The target was a YdhG-like domain-containing protein from Geodermatophilaceae.

Target sequence: MSVVDDYLAGQEEAAHPIVRALDAAIRGVEPGFDVAVKYRMVMYTLDAKWRNWIIAVGTSTRGVQLRFLQGVLLDDPLGVLRAGSSHLMTWDFPFGAEIDPGAVAGYVRDALAKRDFSPKKSP

Starting minibinder sequence: SILKKLIKAIKIMLKDMLDDIREEFKEIIEEAEENNDGNIRKILKKMAEVIKEKIGLFKIFVKEEAKELLEEEKEENQ

Predicted structure:
Amino acid sequence: MSVVDDYLAGQEEAAHPIVRALDAAIRGVEPGFDVAVKYRMVMYTLDAKWRNWIIAVGTSTRGVQLRFLQGVLLDDPLGVLRAGSSHLMTWDFPFGAEIDPGAVAGYVRDALAKRDFSPKKSP
Amino acid sequence: SILKKLIKAIKIMLKDMLDDIREEFKEIIEEAEENNDGNIRKILKKMAEVIKEKIGLFKIFVKEEAKELLEEEKEENQ
Repeated sequence: MSVVDDYLAGQEEAAHPIVRALDAAIRGVEPGFDVAVKYRMVMYTLDAKWRNWIIAVGTSTRGVQLRFLQGVLLDDPLGVLRAGSSHLMTWDFPFGAEIDPGAVAGYVRDALAKRDFSPKKSP
Repeated sequence: SILKKLIKAIKIMLKDMLDDIREEFKEIIEEAEENNDGNIRKILKKMAEVIKEKIGLFKIFVKEEAKELLEEEKEENQ
């Protein structure tokens, strides 16, 4: 049973197709992600020591939230990211939303390219 | 109430933070043992940085949970 299956067992059925579509798009870009349920979300990292979380998928009664922990670094070409605390940005998917997997993949690739805490390597 | 929901969520996220800290401490100790490096001050400094980092992450998610609960309440009252 996958991490996503375990997470969804405790979630509203309306969230299931969205979370599964997001998970498929995220894993499609980077199959090597380590995935776990932490902080009430499905969290994705390439750090084997579970540091530097890159992406989180959470649910609420309003829908599903795709969160980018260094989201302020992203180009956001579709203008879908809303600001959260610190550097976090969120893409909201209301229940019933259709997922554009190519659009999601684009944001995931951007997040991977910018996973360094610094937006620039040189001063 | 919103407060009760937030406290319930905080308890879950606090447990996750403490689990993360425990795993990081385990790794710090294992690394020191593998390298025969028992410098206590160095070990404690690494542990302090882990705590600071994980508390920071915890605070981010508590704030996001509070925002979501407030938005849910607004929609219920419409």

All structures and binding effects described here were predicted by computation, and none was measured.

The M13→F design was compared with the starting binder, and its predicted binding was far worse. In the binder's first helix, M13 had rested against target Y39 and R40. With phenylalanine there, no reliable binding pose emerged, suggesting that a rigid ring fitted this site less well than flexible methionine.

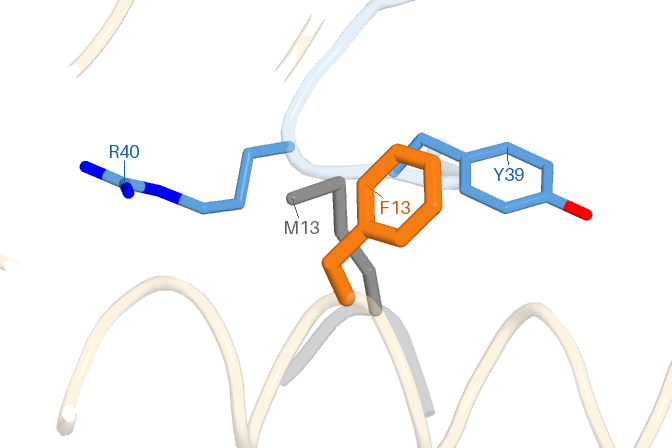
M13→F beside target Y39 and R40, with the old side chain in gray, the new one in orange and target residues in blue. The close-ups each come from a single predicted structure, whose polar contacts are dashed; the text counts only contacts that most of the models share.

When M13→F, E65→Y and E68→F were made together, predicted binding went down. F13 touched only target Y39. In the second helix, Y65 lay against target R40 in place of a salt bridge, and F68 met target T61 instead of pairing with target R62, R67 and R82. The binder shifted, and its A9 and I12 lost contact with target R40. No single change could be blamed.

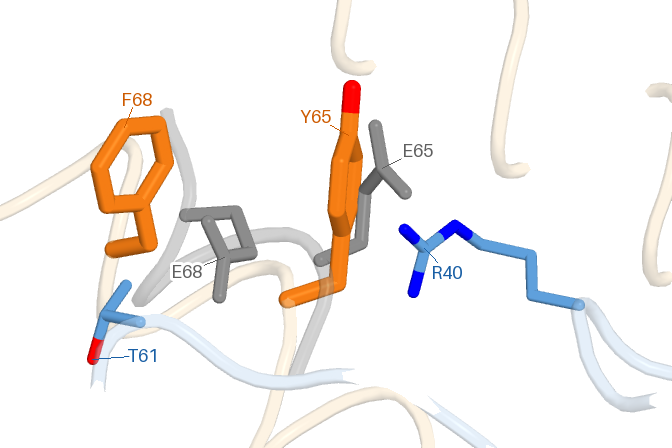
E68→F and E65→Y with target R40 and T61, the old binder superimposed on the new pose.

Introducing K54→R into the second helix raised predicted affinity. K54 had hydrogen-bonded to the backbone of target W50, whereas R54 bonded to that of target K49, and binder L57 gained contact with target R51. Arginine's longer reach may have suited this loop, despite the nearby positive charge of target R51. The change was carried forward.

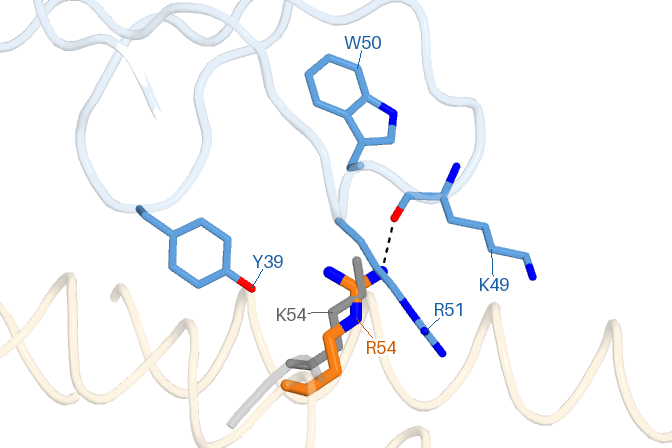
K54→R with target Y39, K49, W50 and R51.

With the K54→R design as the baseline, E68→Q left predicted affinity about the same and was not kept. The salt bridges to target R62, R67 and R82 gave way to hydrogen bonds with target R67 and the backbone of target T59. These bonds, with relief from repulsion by target D92, may have offset the loss.

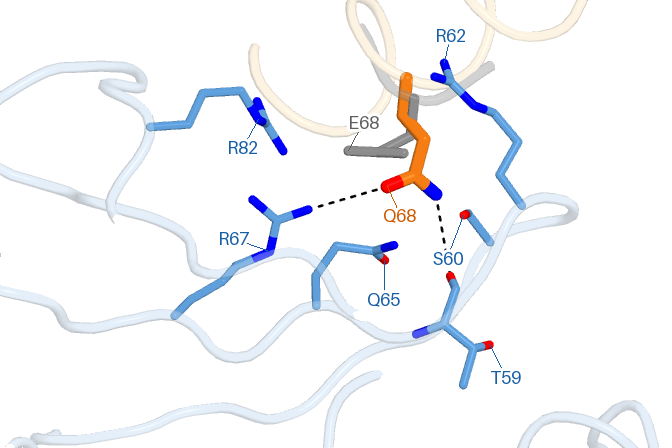
E68→Q with target T59, S60, R62, Q65, R67 and R82.

M13→F was assessed again, now on the K54→R background, and predicted binding was far worse. F13 still reached target Y39 and R40, but binder A9 lost touch with target R40, and binder E24 and R54 with target K49. The ring may have disturbed how the helices sat.

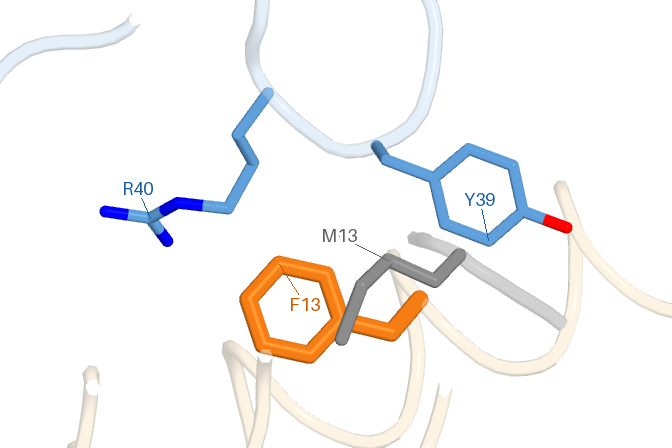
M13→F in the R54 binder, with target Y39 and R40.

When E68→W was made, predicted binding fell sharply. Tryptophan lay against target S60 and R62 and gave up the salt bridges. Since glutamine had been tolerated, the likely cause was bulk or missing hydrogen bonds in this polar patch, more than lost charge.

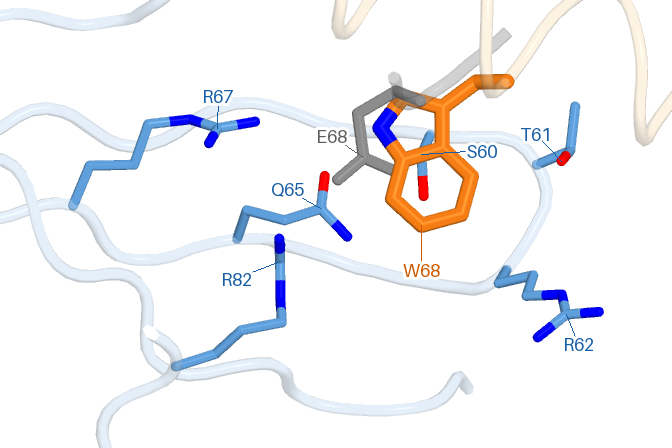
E68→W with target S60, T61, R62, Q65, R67 and R82.

Introducing D16→L into the first helix greatly lowered predicted affinity. D16 had touched target Y39 and hydrogen-bonded to its backbone. A leucine side chain cannot make that bond, which may explain why this design could not be placed on the target with confidence.

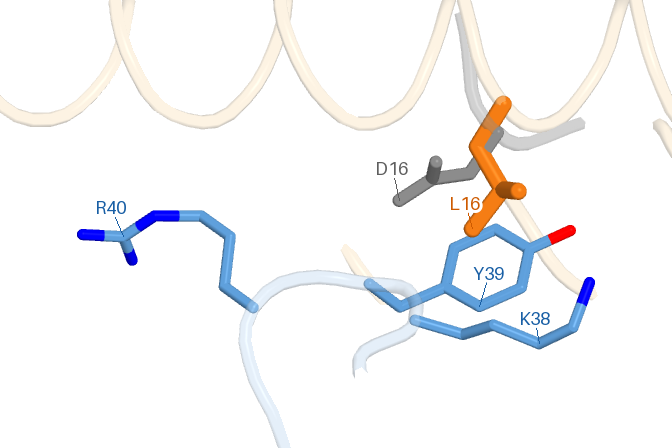
D16→L superimposed on the earlier design's pose, with target K38, Y39 and R40.

Relative to the best design so far, F61→A lowered predicted affinity. From the second helix, F61 had packed against target Y39, M41 and W53, of which alanine reached only Y39. The small side chain probably left this hydrophobic patch underfilled.

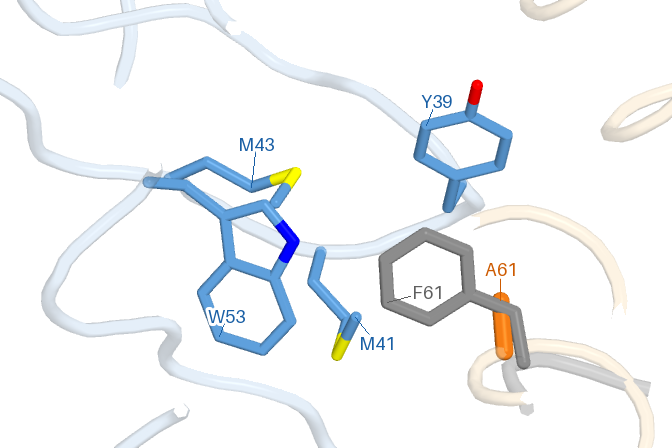
F61→A with target Y39, M41, M43 and W53.

The M17→I design was compared with the best so far, and its predicted binding was worse. Both side chains touched target Y39 from the first helix, so the local contacts did not explain the result. Binder E53 and L57 lost their packing against target R51, perhaps reflecting a small adjustment around the branched isoleucine.

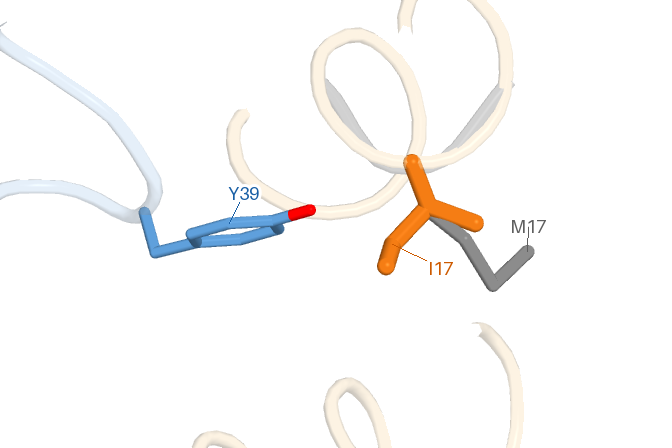
M17→I with target Y39.

When D16→L, E64→Y and E71→W were combined, predicted binding dropped steeply, and no dependable pose was found. In the second helix, E64 had formed a salt bridge with target R67, hydrogen-bonded to target S85 and touched target L88, while E71 had leaned on target R62. D16→L had been very damaging alone, so the effects of the other two changes remained unknown.

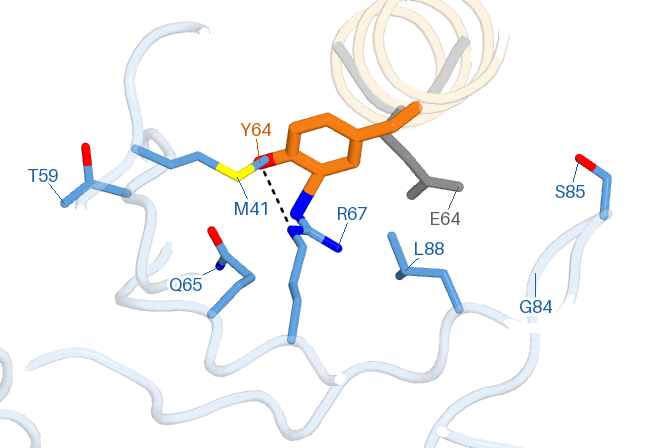
E64→Y with target M41, T59, Q65, R67, G84, S85 and L88.

Introducing I60→V, F61→L and E65→F into the second helix kept predicted affinity about level, and the changes were not retained. Position 60 moved from target S86 to target S85 and L88. L61 preserved the contacts with target Y39, M41 and W53, and F65 replaced the salt bridge to target R40 with packing. Leucine appeared to cover the hydrophobic patch adequately, although gains and losses among the changes could have cancelled.

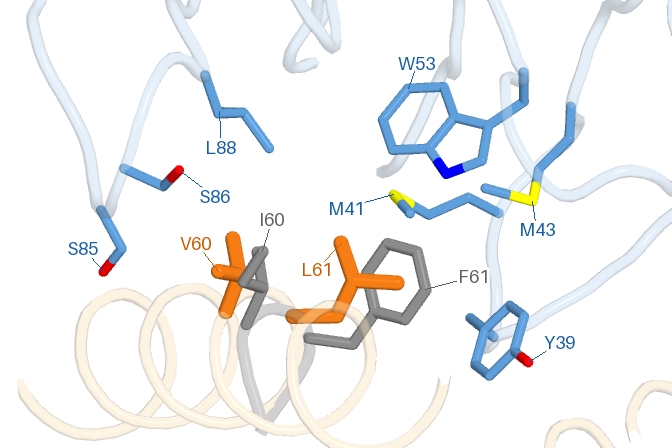
F61→L and I60→V with target Y39, M41, M43, W53, S85, S86 and L88.

With the best design so far as the baseline, M13→F, F61→M and E71→P together lowered predicted affinity. F13 still met target Y39 and R40, but M61 did not reach target W53. P71 lost the contact with target R62, and proline also tends to disrupt helices. The individual effects could not be separated, and the contacts did not explain why the loss was smaller than with M13→F alone.

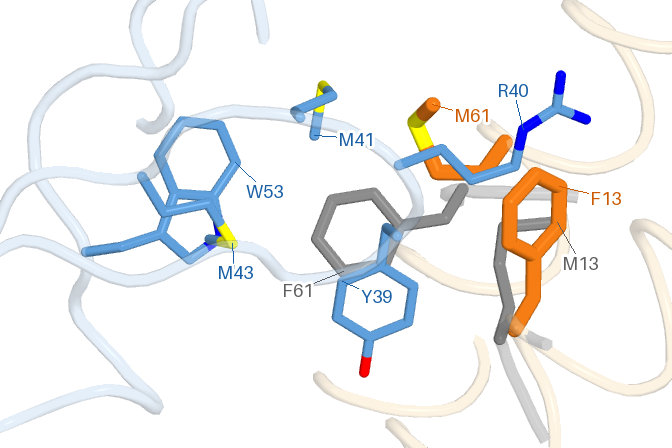
F61→M and M13→F with target Y39, R40, M41, M43 and W53.

A design carrying A9→L, E53→Q and E75→R was assessed against the best so far, and its predicted binding was far worse. In the first helix, L9 only grazed target R40, where alanine had sat snugly. In the second, Q53 stayed against target R51, while R75 replaced a salt bridge to target R62 with a like charge. Repulsion was a plausible contributor, as was the lost hydrogen bond between binder D20 and target Y39, but no change was tested alone.

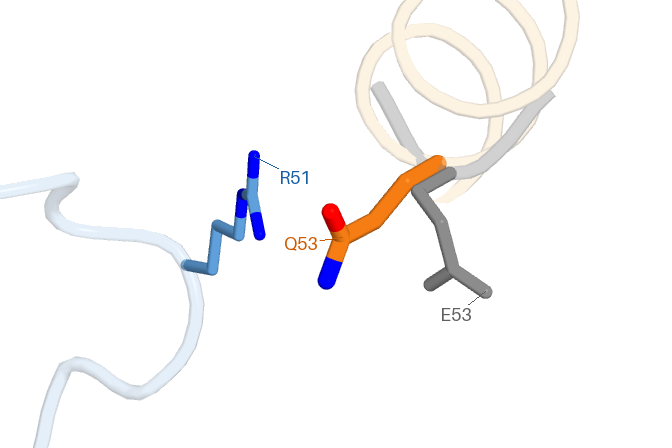
E53→Q with target R51.

When D20→N was made in the first helix, predicted binding fell sharply, leaving no convincing pose. D20 had formed a salt bridge with target K38 and a hydrogen bond with target Y39. Asparagine is similar in size but neutral, so the negative charge probably mattered here.

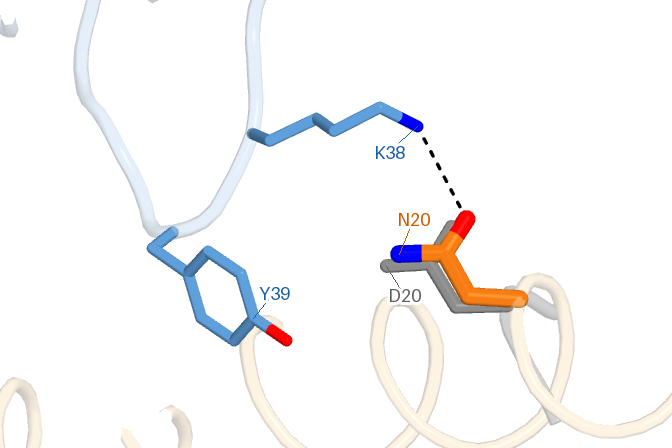
D20→N with target K38 and Y39.

Introducing E24→D, E27→D and V50→A raised predicted affinity. In the first helix, D24 kept the salt bridge to target R51 but stopped touching target K49. D27 formed a salt bridge with that lysine, which E27 had only brushed. In the second helix, A50 lost valine's marginal contact with target R51. The shorter acids may have matched this basic loop better, although the gain could not be assigned to one change. All three were carried forward alongside K54→R.

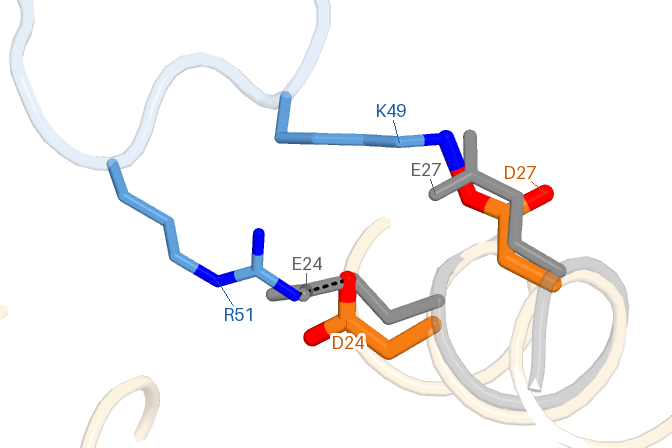
E24→D and E27→D with target K49 and R51.

Against this new baseline, F61→A, E68→Q and L70→K together lowered predicted affinity. A61 retained target Y39 but lost target M41, M43 and W53. Q68 again exchanged salt bridges for hydrogen bonds, and position 70, also in the second helix, made no lasting target contact before or after. The earlier single changes pointed to F61→A as the likeliest cause.

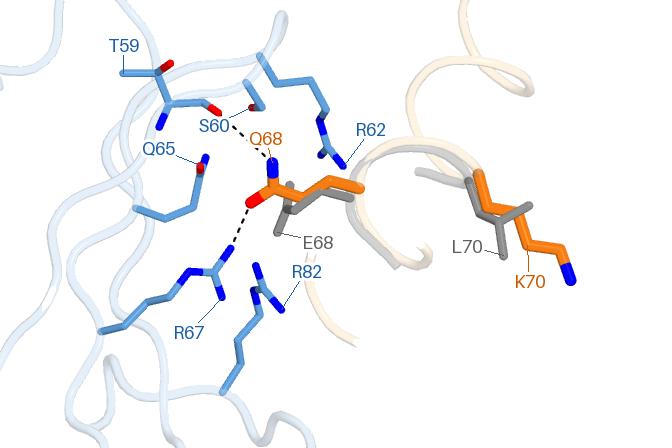
E68→Q and L70→K with target T59, S60, R62, Q65, R67 and R82.

The F61→Y design was compared with the best so far, and its predicted binding was better. Tyrosine kept the packing against target Y39, M41, M43 and W53 and added a hydrogen bond to that tryptophan, while binder K63 gained contact with target S85. The hydroxyl probably supplied a polar anchor without sacrificing the ring's fit. The change was kept.

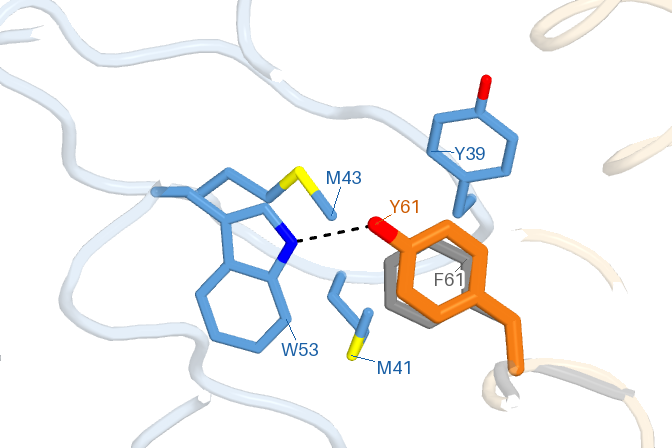
F61→Y with target Y39, M41, M43 and W53.

The best design overall carried E24→D, E27→D, V50→A, K54→R and F61→Y. It was predicted to bind far better than the starting binder, with a confidently modelled interface.

Final sequence: SILKKLIKAIKIMLKDMLDDIREDFKDIIEEAEENNDGNIRKILKKMAEAIKERIGLFKIYVKEEAKELLEEEKEENQ

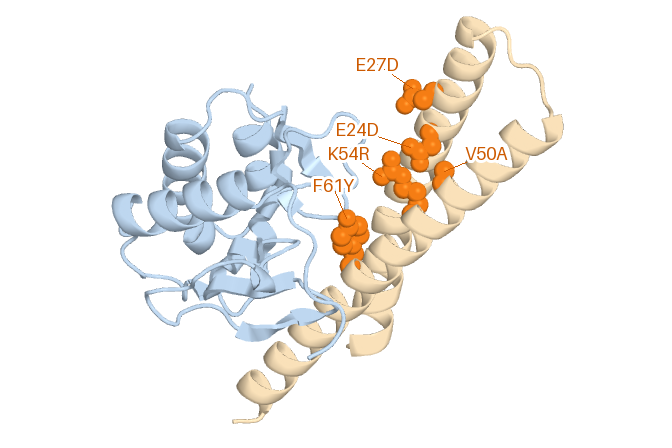
The whole final complex, with the target in pale blue, the binder in pale orange and side chains that differ from the start as orange spheres.

Overall, the predictions favored a binder that fitted closely around target Y39 and offered acids to the surrounding basic residues. On the first helix, this meant methionine at 13 and 17, D16 bonded to the backbone of target Y39, and D20 paired with target K38. Aspartates at 24 and 27, facing target R51 and K49, were favored as a set with A50. On the second helix, the predictions favored R54 against the backbone of target K49 and a large side chain at 61, preferably tyrosine, on target Y39, M41, M43 and W53. Position 68 suited glutamate or glutamine beside target R67. Binder E64 and E75 paired with target R67 and R62, respectively, though neither was tested alone.

The predictions disfavored phenylalanine at binder position 13, leucine at 16, isoleucine at 17, loss of charge at 20, alanine at 61 and tryptophan at 68. Hydrophobic replacements for the binder's acids never appeared in an improved design, and the predicted gains came from conservative changes that added or repositioned a hydrogen bond or salt bridge.